Substitutions in a minibinder against a HIT domain protein

The binder covered a mixed surface on its target, a HIT domain-containing protein from Bacteroidota: loops bearing leucine, proline and arginine, helical segments carrying lysines, and histidines on nearby strands.

Target sequence: MERNWKYALLLFVFCSYTFGQSEAYQEKKAEKIAKGSVFTKIINRELPATIVYEDDEIISFVPLRPQAPVHLLIVPKKEIHTINDIAAADASLIGKMHLVAAQLAREKGIAETGYRLAFNTNEDSGQSVFHIHMHLLGGITLGPMVDQTYRNNVEKENKH

Starting binder, 64 residues: GELEVLEVWEFPGNIFLVISRSKDGKLYLLPYYIKVPIETVRKIAEEEASPENSEEIEERELYG

This is the structural model for those sequences.
């Protein structure tokens, strides 16, 4: 006689384990969204920043703790919280952000040497400002795309 | 004061941004619009900066 209880419980645990952001992260995210971000204050000139580009739709500035010799944030003035929240109508804005990135890379002298563009989305990426922004990183060898922990574990388990 | 001043950033036009920290490790931003040397801004901020007059941020937000 089949026991549907076991499968329902296992599916619940499996789904919670695989797809959830932590409760602490979700609570902090909601709190920050309700409060508004430091990027909104920079856009509104309530906080200063080293602004390197600005037009009606996009602003770019240097973060207070740069992670590379060239590190710029490219930020739409429209408040979109995560990449998961982009609508089809935002596609041209996202495209324009990449054109701005390419122009800034030329101005910074890293177009030919190379650079990385990145959005961080939610907990596993470390997103901490819930107003989307694209990182432009360069002026140094940037290293691997991610920490090697996953690859090392796969190779450790498959040695033979 | 209530906050430990960590850094003072200077911007064109007599604009400064003070980064400070509370005893429980929270970070704060406080702008100043004042025509004085940066050393004077630090001294003023050491006396005046507080959670009530400053914008709280998390350390990760400093990187973007």
């Amino acid at each position: 006689m089949e026991r549907n209880w076991k499968y329902a419980l296992l599916l619940f645990v499996f789904c919670s384990y695989t797809f959830g952001q932590s409760e602490a992260y979700q609570e902090k995210k909601a709190e920050k969204i309700a409060k508004g971000s430091v990027f909104t204050k920079i856009i509104n000139r309530e906080l200063p920043a080293t602004i390197v580009y600005e037009d009606d739709e996009i602003i770019s500035f240097v973060p207070l703790r740069p992670q590379a010799p060239v590190h710029l944030l490219i930020v739409p003035k429209k408040e979109i919280h995560t990449i998961n929240d982009i609508a089809a109508a935002d596609a041209s804005l996202i495209g324009k952000m990449h054109l701005v990135a390419a122009q800034l890379a030329r101005e910074k002298g890293i177009a030919e040497t190379g650079y990385r563009l990145a959005f961080n989305t939610n907990e596993d990426s470390g997103q901490s400002v819930f107003h989307i922004h694209m990182h432009l990183l360069g002026g140094i060898t940037l290293g691997p795309m991610v920490d090697q922990t996953y690859r090392n574990n796969v190779e450790k388990e498959n040695k033979h | 004061g209530e906050l430990e001043v960590l850094e003072v950033w200077e911007f064109p036009g007599n604009i400064f941004l003070v980064i400070s920290r509370s005893k429980d490790g929270k970070l704060y931003l406080l702008p100043y619009y004042i025509k004085v040397p940066i050393e004077t801004v630090r001294k003023i901020a050491e006396e005046e900066a507080s959670p009530e007059n400053s914008e709280e941020i998390e350390e990760r937000e400093l990187y973007g």

In the starting model, the binder's strands lay against target Leu47, Pro48 and Leu64, while its last loop and helix ran past target Lys32, Arg65 and Ser128. All structures and outcomes here came from computational prediction and assessment of the interface, and none was measured. Each trial was made from the best design so far, called the template, and compared with it.

Trial 1, E58A, greatly reduced predicted binding. In the binder's last loop, Glu58 had formed salt bridges with target Lys28 and Lys32 and rested against the latter. Alanine has no charge to offer these lysines, which may explain the loss, but the variant could not be placed reliably on the target.

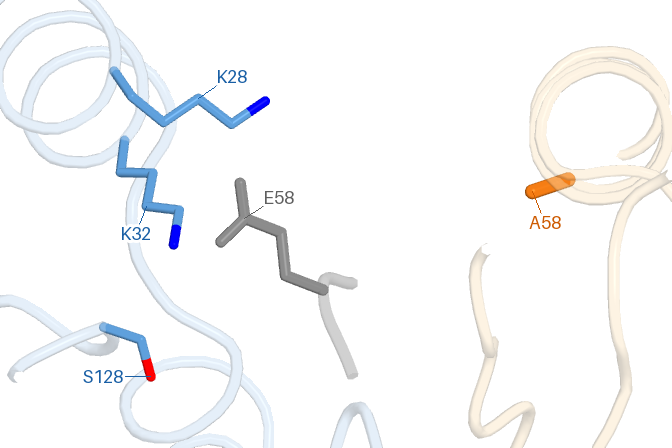
E58A, with the variant laid onto the earlier design's pose, showing the old side chain in gray, the new one in orange and target Lys28, Lys32 and Ser128 in blue. These views use one predicted model apiece and draw its polar contacts as dashes; the text counts only contacts that most of the models share.

Trial 2 introduced E58P and gave a far poorer predicted binder. Again, the model was too uncertain to assign new contacts. Proline restricts the backbone, but since alanine also fared badly, the missing negative charge was the simpler explanation.

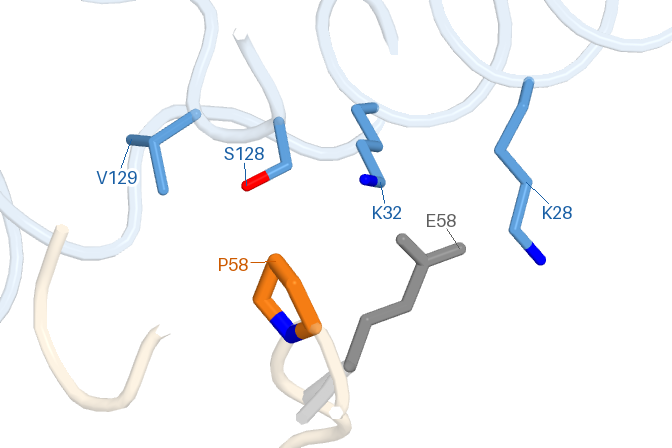
E58P with target Lys28, Lys32, Ser128 and Val129.

With L29I in trial 3, the modelled interface deteriorated. Leu29, on the binder's third strand, had touched both Leu47 and Leu64 of the target. Isoleucine reached only Leu47, and binder Leu62 also lost its packing against target Leu64. The two side chains are similarly hydrophobic, so isoleucine's branch close to the backbone probably made it a worse fit. The starting design remained the template.

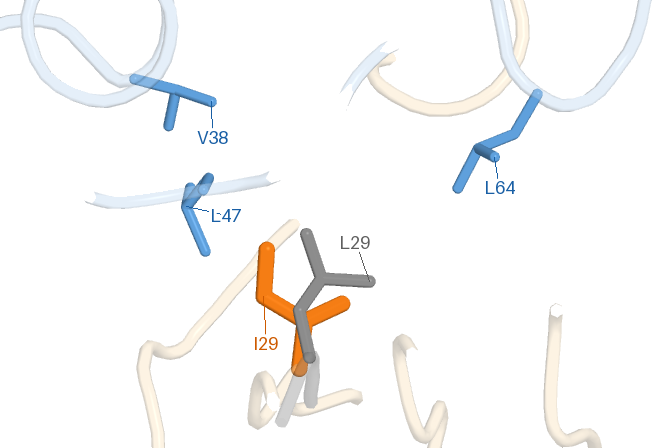
L29I with target Val38, Leu47 and Leu64.

Trial 4 combined Y33W/E55I, and predicted binding was greatly improved. On the binder's third strand, Tyr33 had only grazed target Arg45, Glu46 and Pro48, whereas the larger tryptophan settled against Glu46. In the binder's last loop, Glu55 had formed salt bridges with target Lys35 and Lys41. Isoleucine gave these up, stayed against Lys41 and added target Leu47.

Lysine and glutamate have hydrocarbon stems beneath their charged tips, so both substitutions plausibly buried more nonpolar surface. Neither was tried alone, and the credit could not be divided. Both were carried forward in the new template.

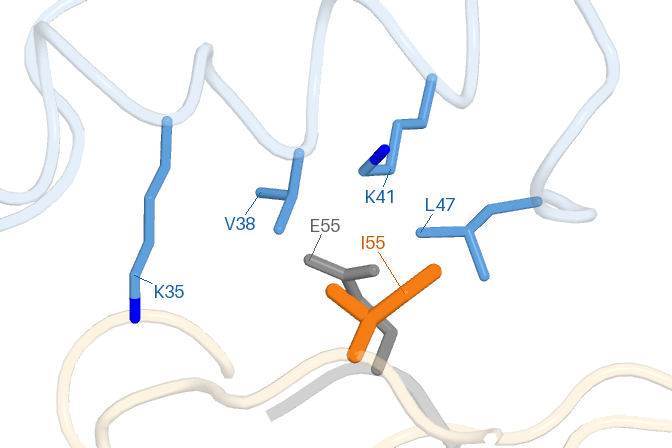
E55I with target Lys35, Val38, Lys41 and Leu47.

In trial 5, I15A was predicted to stabilize the complex. Alanine, on the binder's second strand, kept the contact that isoleucine had made with target Pro48. Meanwhile, binder Trp33 gained contacts with target Leu47 and Pro48, although binder Leu29 lost touch with Leu47. The smaller side chain may have made room for the tryptophan to lie along the target loop. Ala15 joined the template.

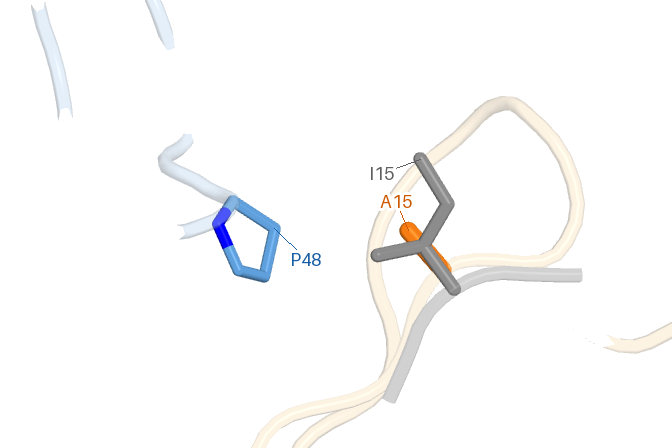
I15A with target Pro48.

Trial 6, I19L, produced a better predicted binder. This second-strand position stayed at the margin, with isoleucine brushing target Leu64 and leucine brushing target Arg65. Elsewhere, binder Trp9 gained a hydrogen bond to the backbone of target Leu64, and binder Leu29 and Leu62 regained their packing against that residue. The benefit therefore seemed indirect, perhaps arising from a better arrangement of nearby side chains. Leu19 was carried forward.

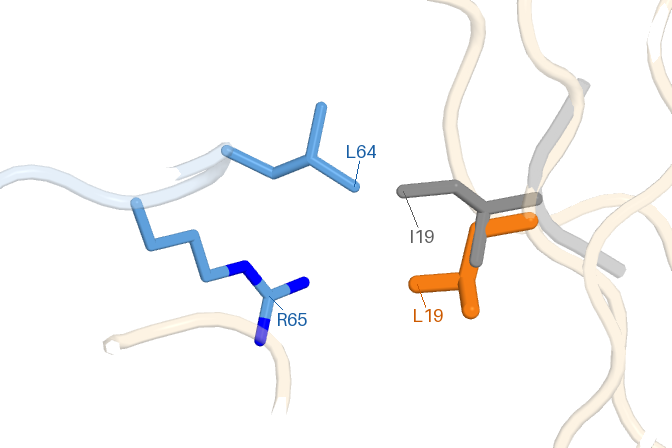
I19L with target Leu64 and Arg65.

L29P, in trial 7, was predicted to destabilize the complex severely. Binder Leu29 had rested on target Leu64, but proline made no lasting contact. Binder Trp33 also came away from target Glu46 and Leu47, and binder Ile55 from Leu47. Proline lacks the backbone amide hydrogen used in strand pairing, so a distorted sheet could account for such widespread losses. The template kept Leu29.

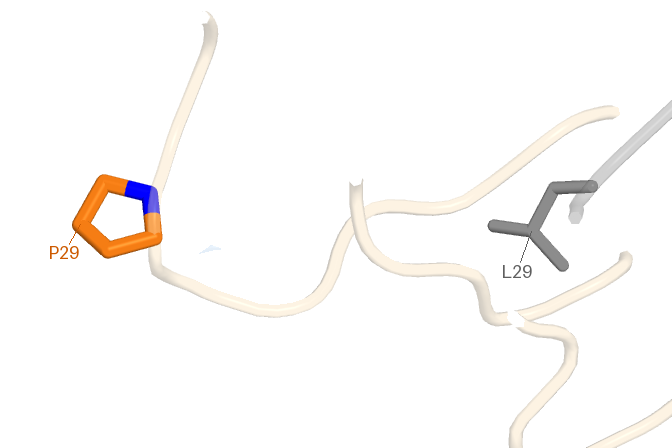
L29P, with the old binder laid onto the new pose and no target residue close enough to draw.

Trial 8 paired G13N/V36A and left predicted binding essentially unchanged. Both positions lay in binder loops and had no consistent contact with the target before or after, which probably explained the indifference. Neither substitution was kept.

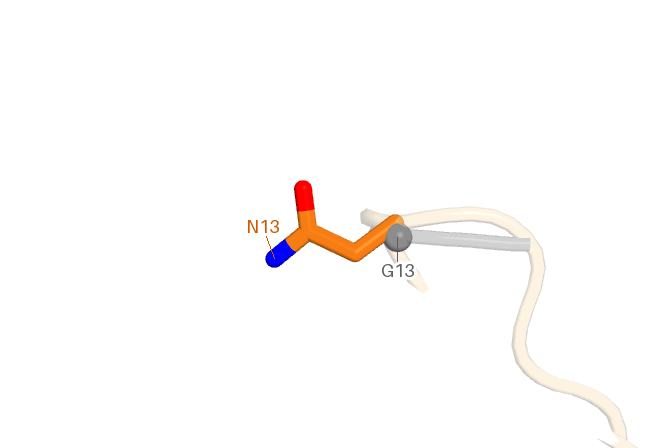
G13N, with no target residue near enough to be shown.

In trial 9, I55W made little difference to the modelled interface. Binder Ile55 had lain against target Lys41 and Leu47. Tryptophan kept Lys41 but exchanged Leu47 for target Lys35 and Gly36, while binder Leu62 stopped packing against target Leu64. Gains and losses apparently balanced, and Ile55 stayed.

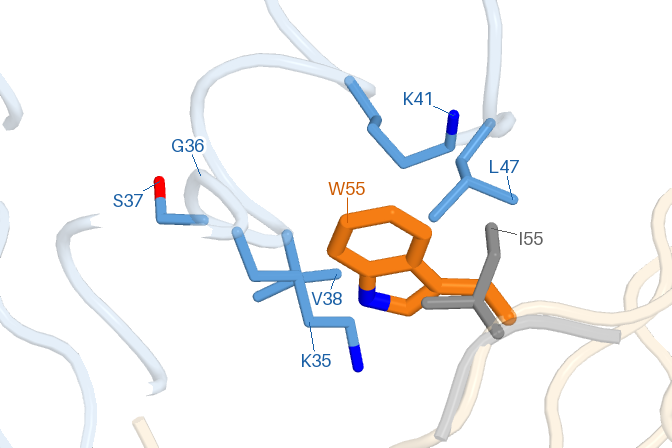
I55W with target Lys35, Gly36, Ser37, Val38, Lys41 and Leu47.

Trial 10 made the substitution E58D, and predicted binding held steady. In the template, binder Glu58 leaned on target Lys28 and Lys32 and formed a salt bridge with Lys32. The shorter aspartate kept only the bridge, while binder Glu56 gained one with target Lys35. Set beside the alanine and proline variants of the earlier template, this suggested that charge mattered more than length here. Glu58 was retained.

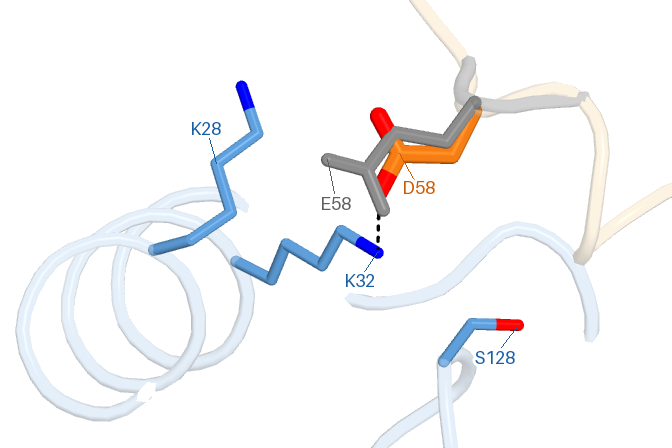
E58D with target Lys28, Lys32 and Ser128.

With E7Q/E61N in trial 11, predicted binding was reduced. On the binder's first strand, the salt bridge from Glu7 to target Arg65 became a hydrogen bond. In its second helix, Glu61 had paired with target Lys32 and touched target Ser128 and Val129, whereas asparagine only hydrogen-bonded to Ser128. Binder Glu58 also lost its packing against target Lys28 and Lys32, and binder Glu59 its salt bridge with Arg65.

Removing acids opposite basic residues probably weakened the charge pairing, although the cost could not be assigned to either substitution alone. Both were discarded.

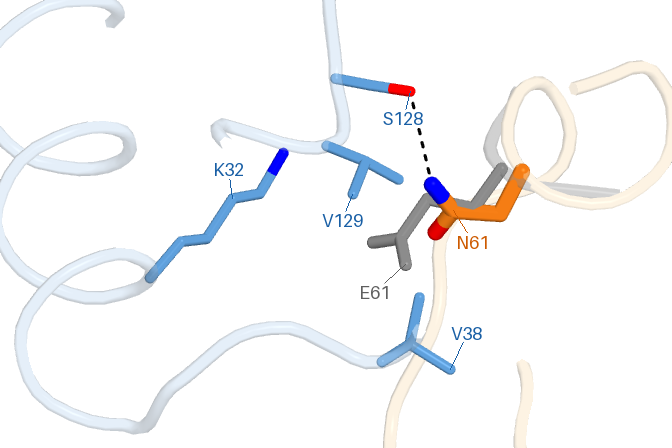
E61N with target Lys32, Val38, Ser128 and Val129.

Trial 12, E56L, gave a comparable predicted binder. In the binder's last loop, Glu56 only skimmed target Lys28 and Lys35, and leucine only skimmed Lys35. There seemed to be little at stake at this position, and the template was unaltered.

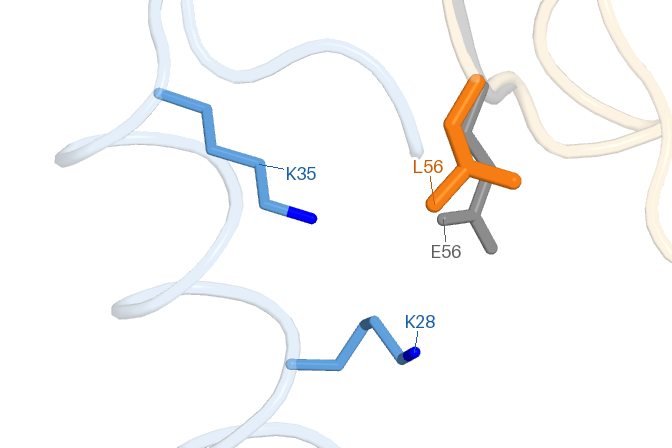
E56L with target Lys28 and Lys35.

In trial 13, I57V was predicted neither to stabilize nor to destabilize the complex. Both side chains made only glancing contact with target Val38, so shortening this binder loop residue presumably exposed little surface. A salt bridge appeared between binder Glu56 and target Lys35 without evident benefit, and Ile57 was kept.

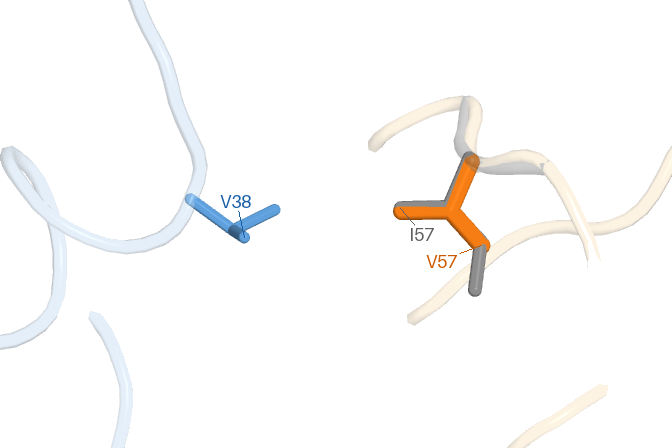
I57V with target Val38.

Trial 14 introduced G64S, with predicted binding about the same. The binder's terminal glycine had hydrogen-bonded through its backbone to target His133, while serine rested against that histidine instead. Binder Arg60 gained a hydrogen bond to the backbone of target Ser125, but binder Leu62 lost its packing against target Leu64. The exchange looked even and was not adopted.

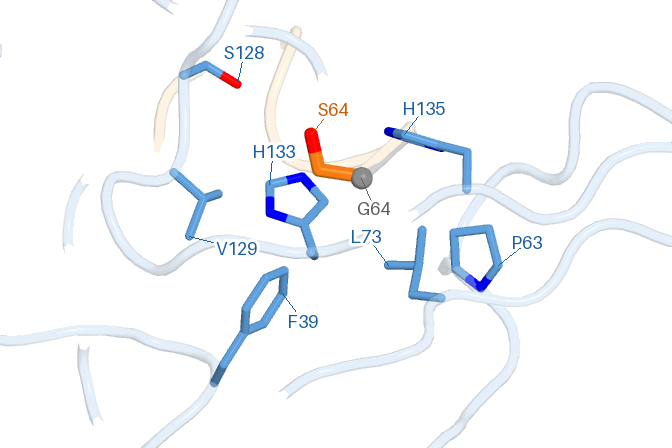
G64S with target Phe39, Pro63, Leu73, Ser128, Val129, His133 and His135.

Y63I, in trial 15, left the modelled interface about as favorable as before. Tyr63, in the binder's second helix, had lain against target Arg65 and Gln67, and isoleucine kept only Gln67. The contacts did not explain why that loss cost so little. Tyr63 stayed in the template.

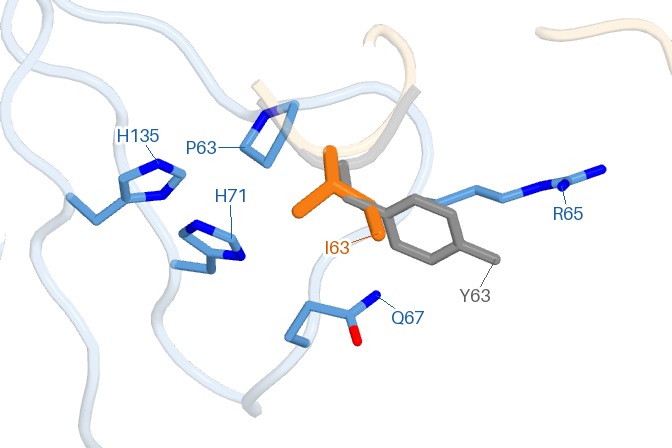
Y63I with target Pro63, Arg65, Gln67, His71 and His135.

Trial 16 tested Y63F, and predicted binding was effectively unchanged. Phenylalanine preserved the contacts with target Arg65 and Gln67. Together with the isoleucine result, this implied that neither the tyrosine hydroxyl nor an aromatic ring was essential. The substitution was not carried forward.

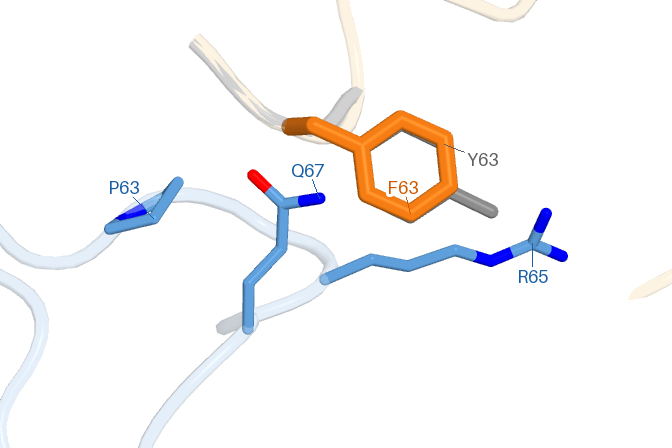
Y63F with target Pro63, Arg65 and Gln67.

In trial 17, F11I yielded a predicted binder on a par with the template. On the binder's first strand, isoleucine covered target Pro48 and Ala49 as phenylalanine had, suggesting that either hydrophobic shape suited this patch. Binder Pro12 and Pro31 gained contacts with target Thr50 and Pro48, respectively, to no clear advantage. Phe11 remained.

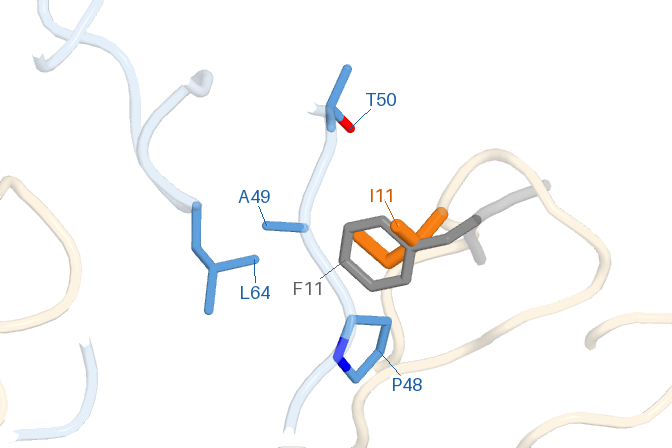
F11I with target Pro48, Ala49, Thr50 and Leu64.

The best design overall was the template from trial 6, which carried I15A/I19L/Y33W/E55I and was a far better predicted binder than the start.

Final binder sequence: GELEVLEVWEFPGNAFLVLSRSKDGKLYLLPYWIKVPIETVRKIAEEEASPENSIEIEERELYG

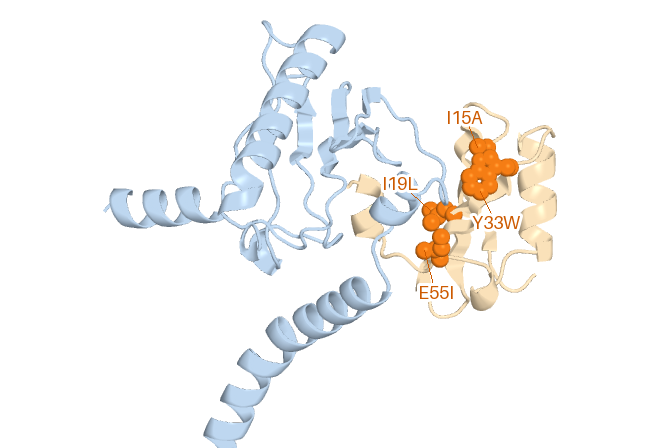
The whole final complex, with the target in pale blue, the binder in pale orange and the side chains changed by I15A/I19L/Y33W/E55I as orange spheres.

The predictions favored hydrophobic cover for target Leu47, Pro48 and Leu64, supplied by binder Trp9, Phe11, Leu17, Leu29, Pro31 and Trp33. Within the binder, they preferred tryptophan at 33 together with a large nonpolar residue at 55, a small side chain at 15, and leucine over isoleucine at 19 and 29. Binder Leu62 added backbone hydrogen bonds to target Leu64 and Arg65, although it was never varied.

Around this patch, the models favored acids facing target Lys32 and Arg65: glutamate or aspartate at binder position 58, with Glu7 and Glu61 left in place. Binder positions 11, 56, 57, 63 and 64 tolerated the alternatives tried. The changes to avoid, on these predictions, were removing the charge at 58, neutralizing 7 and 61 together, and putting proline into the strand at 29.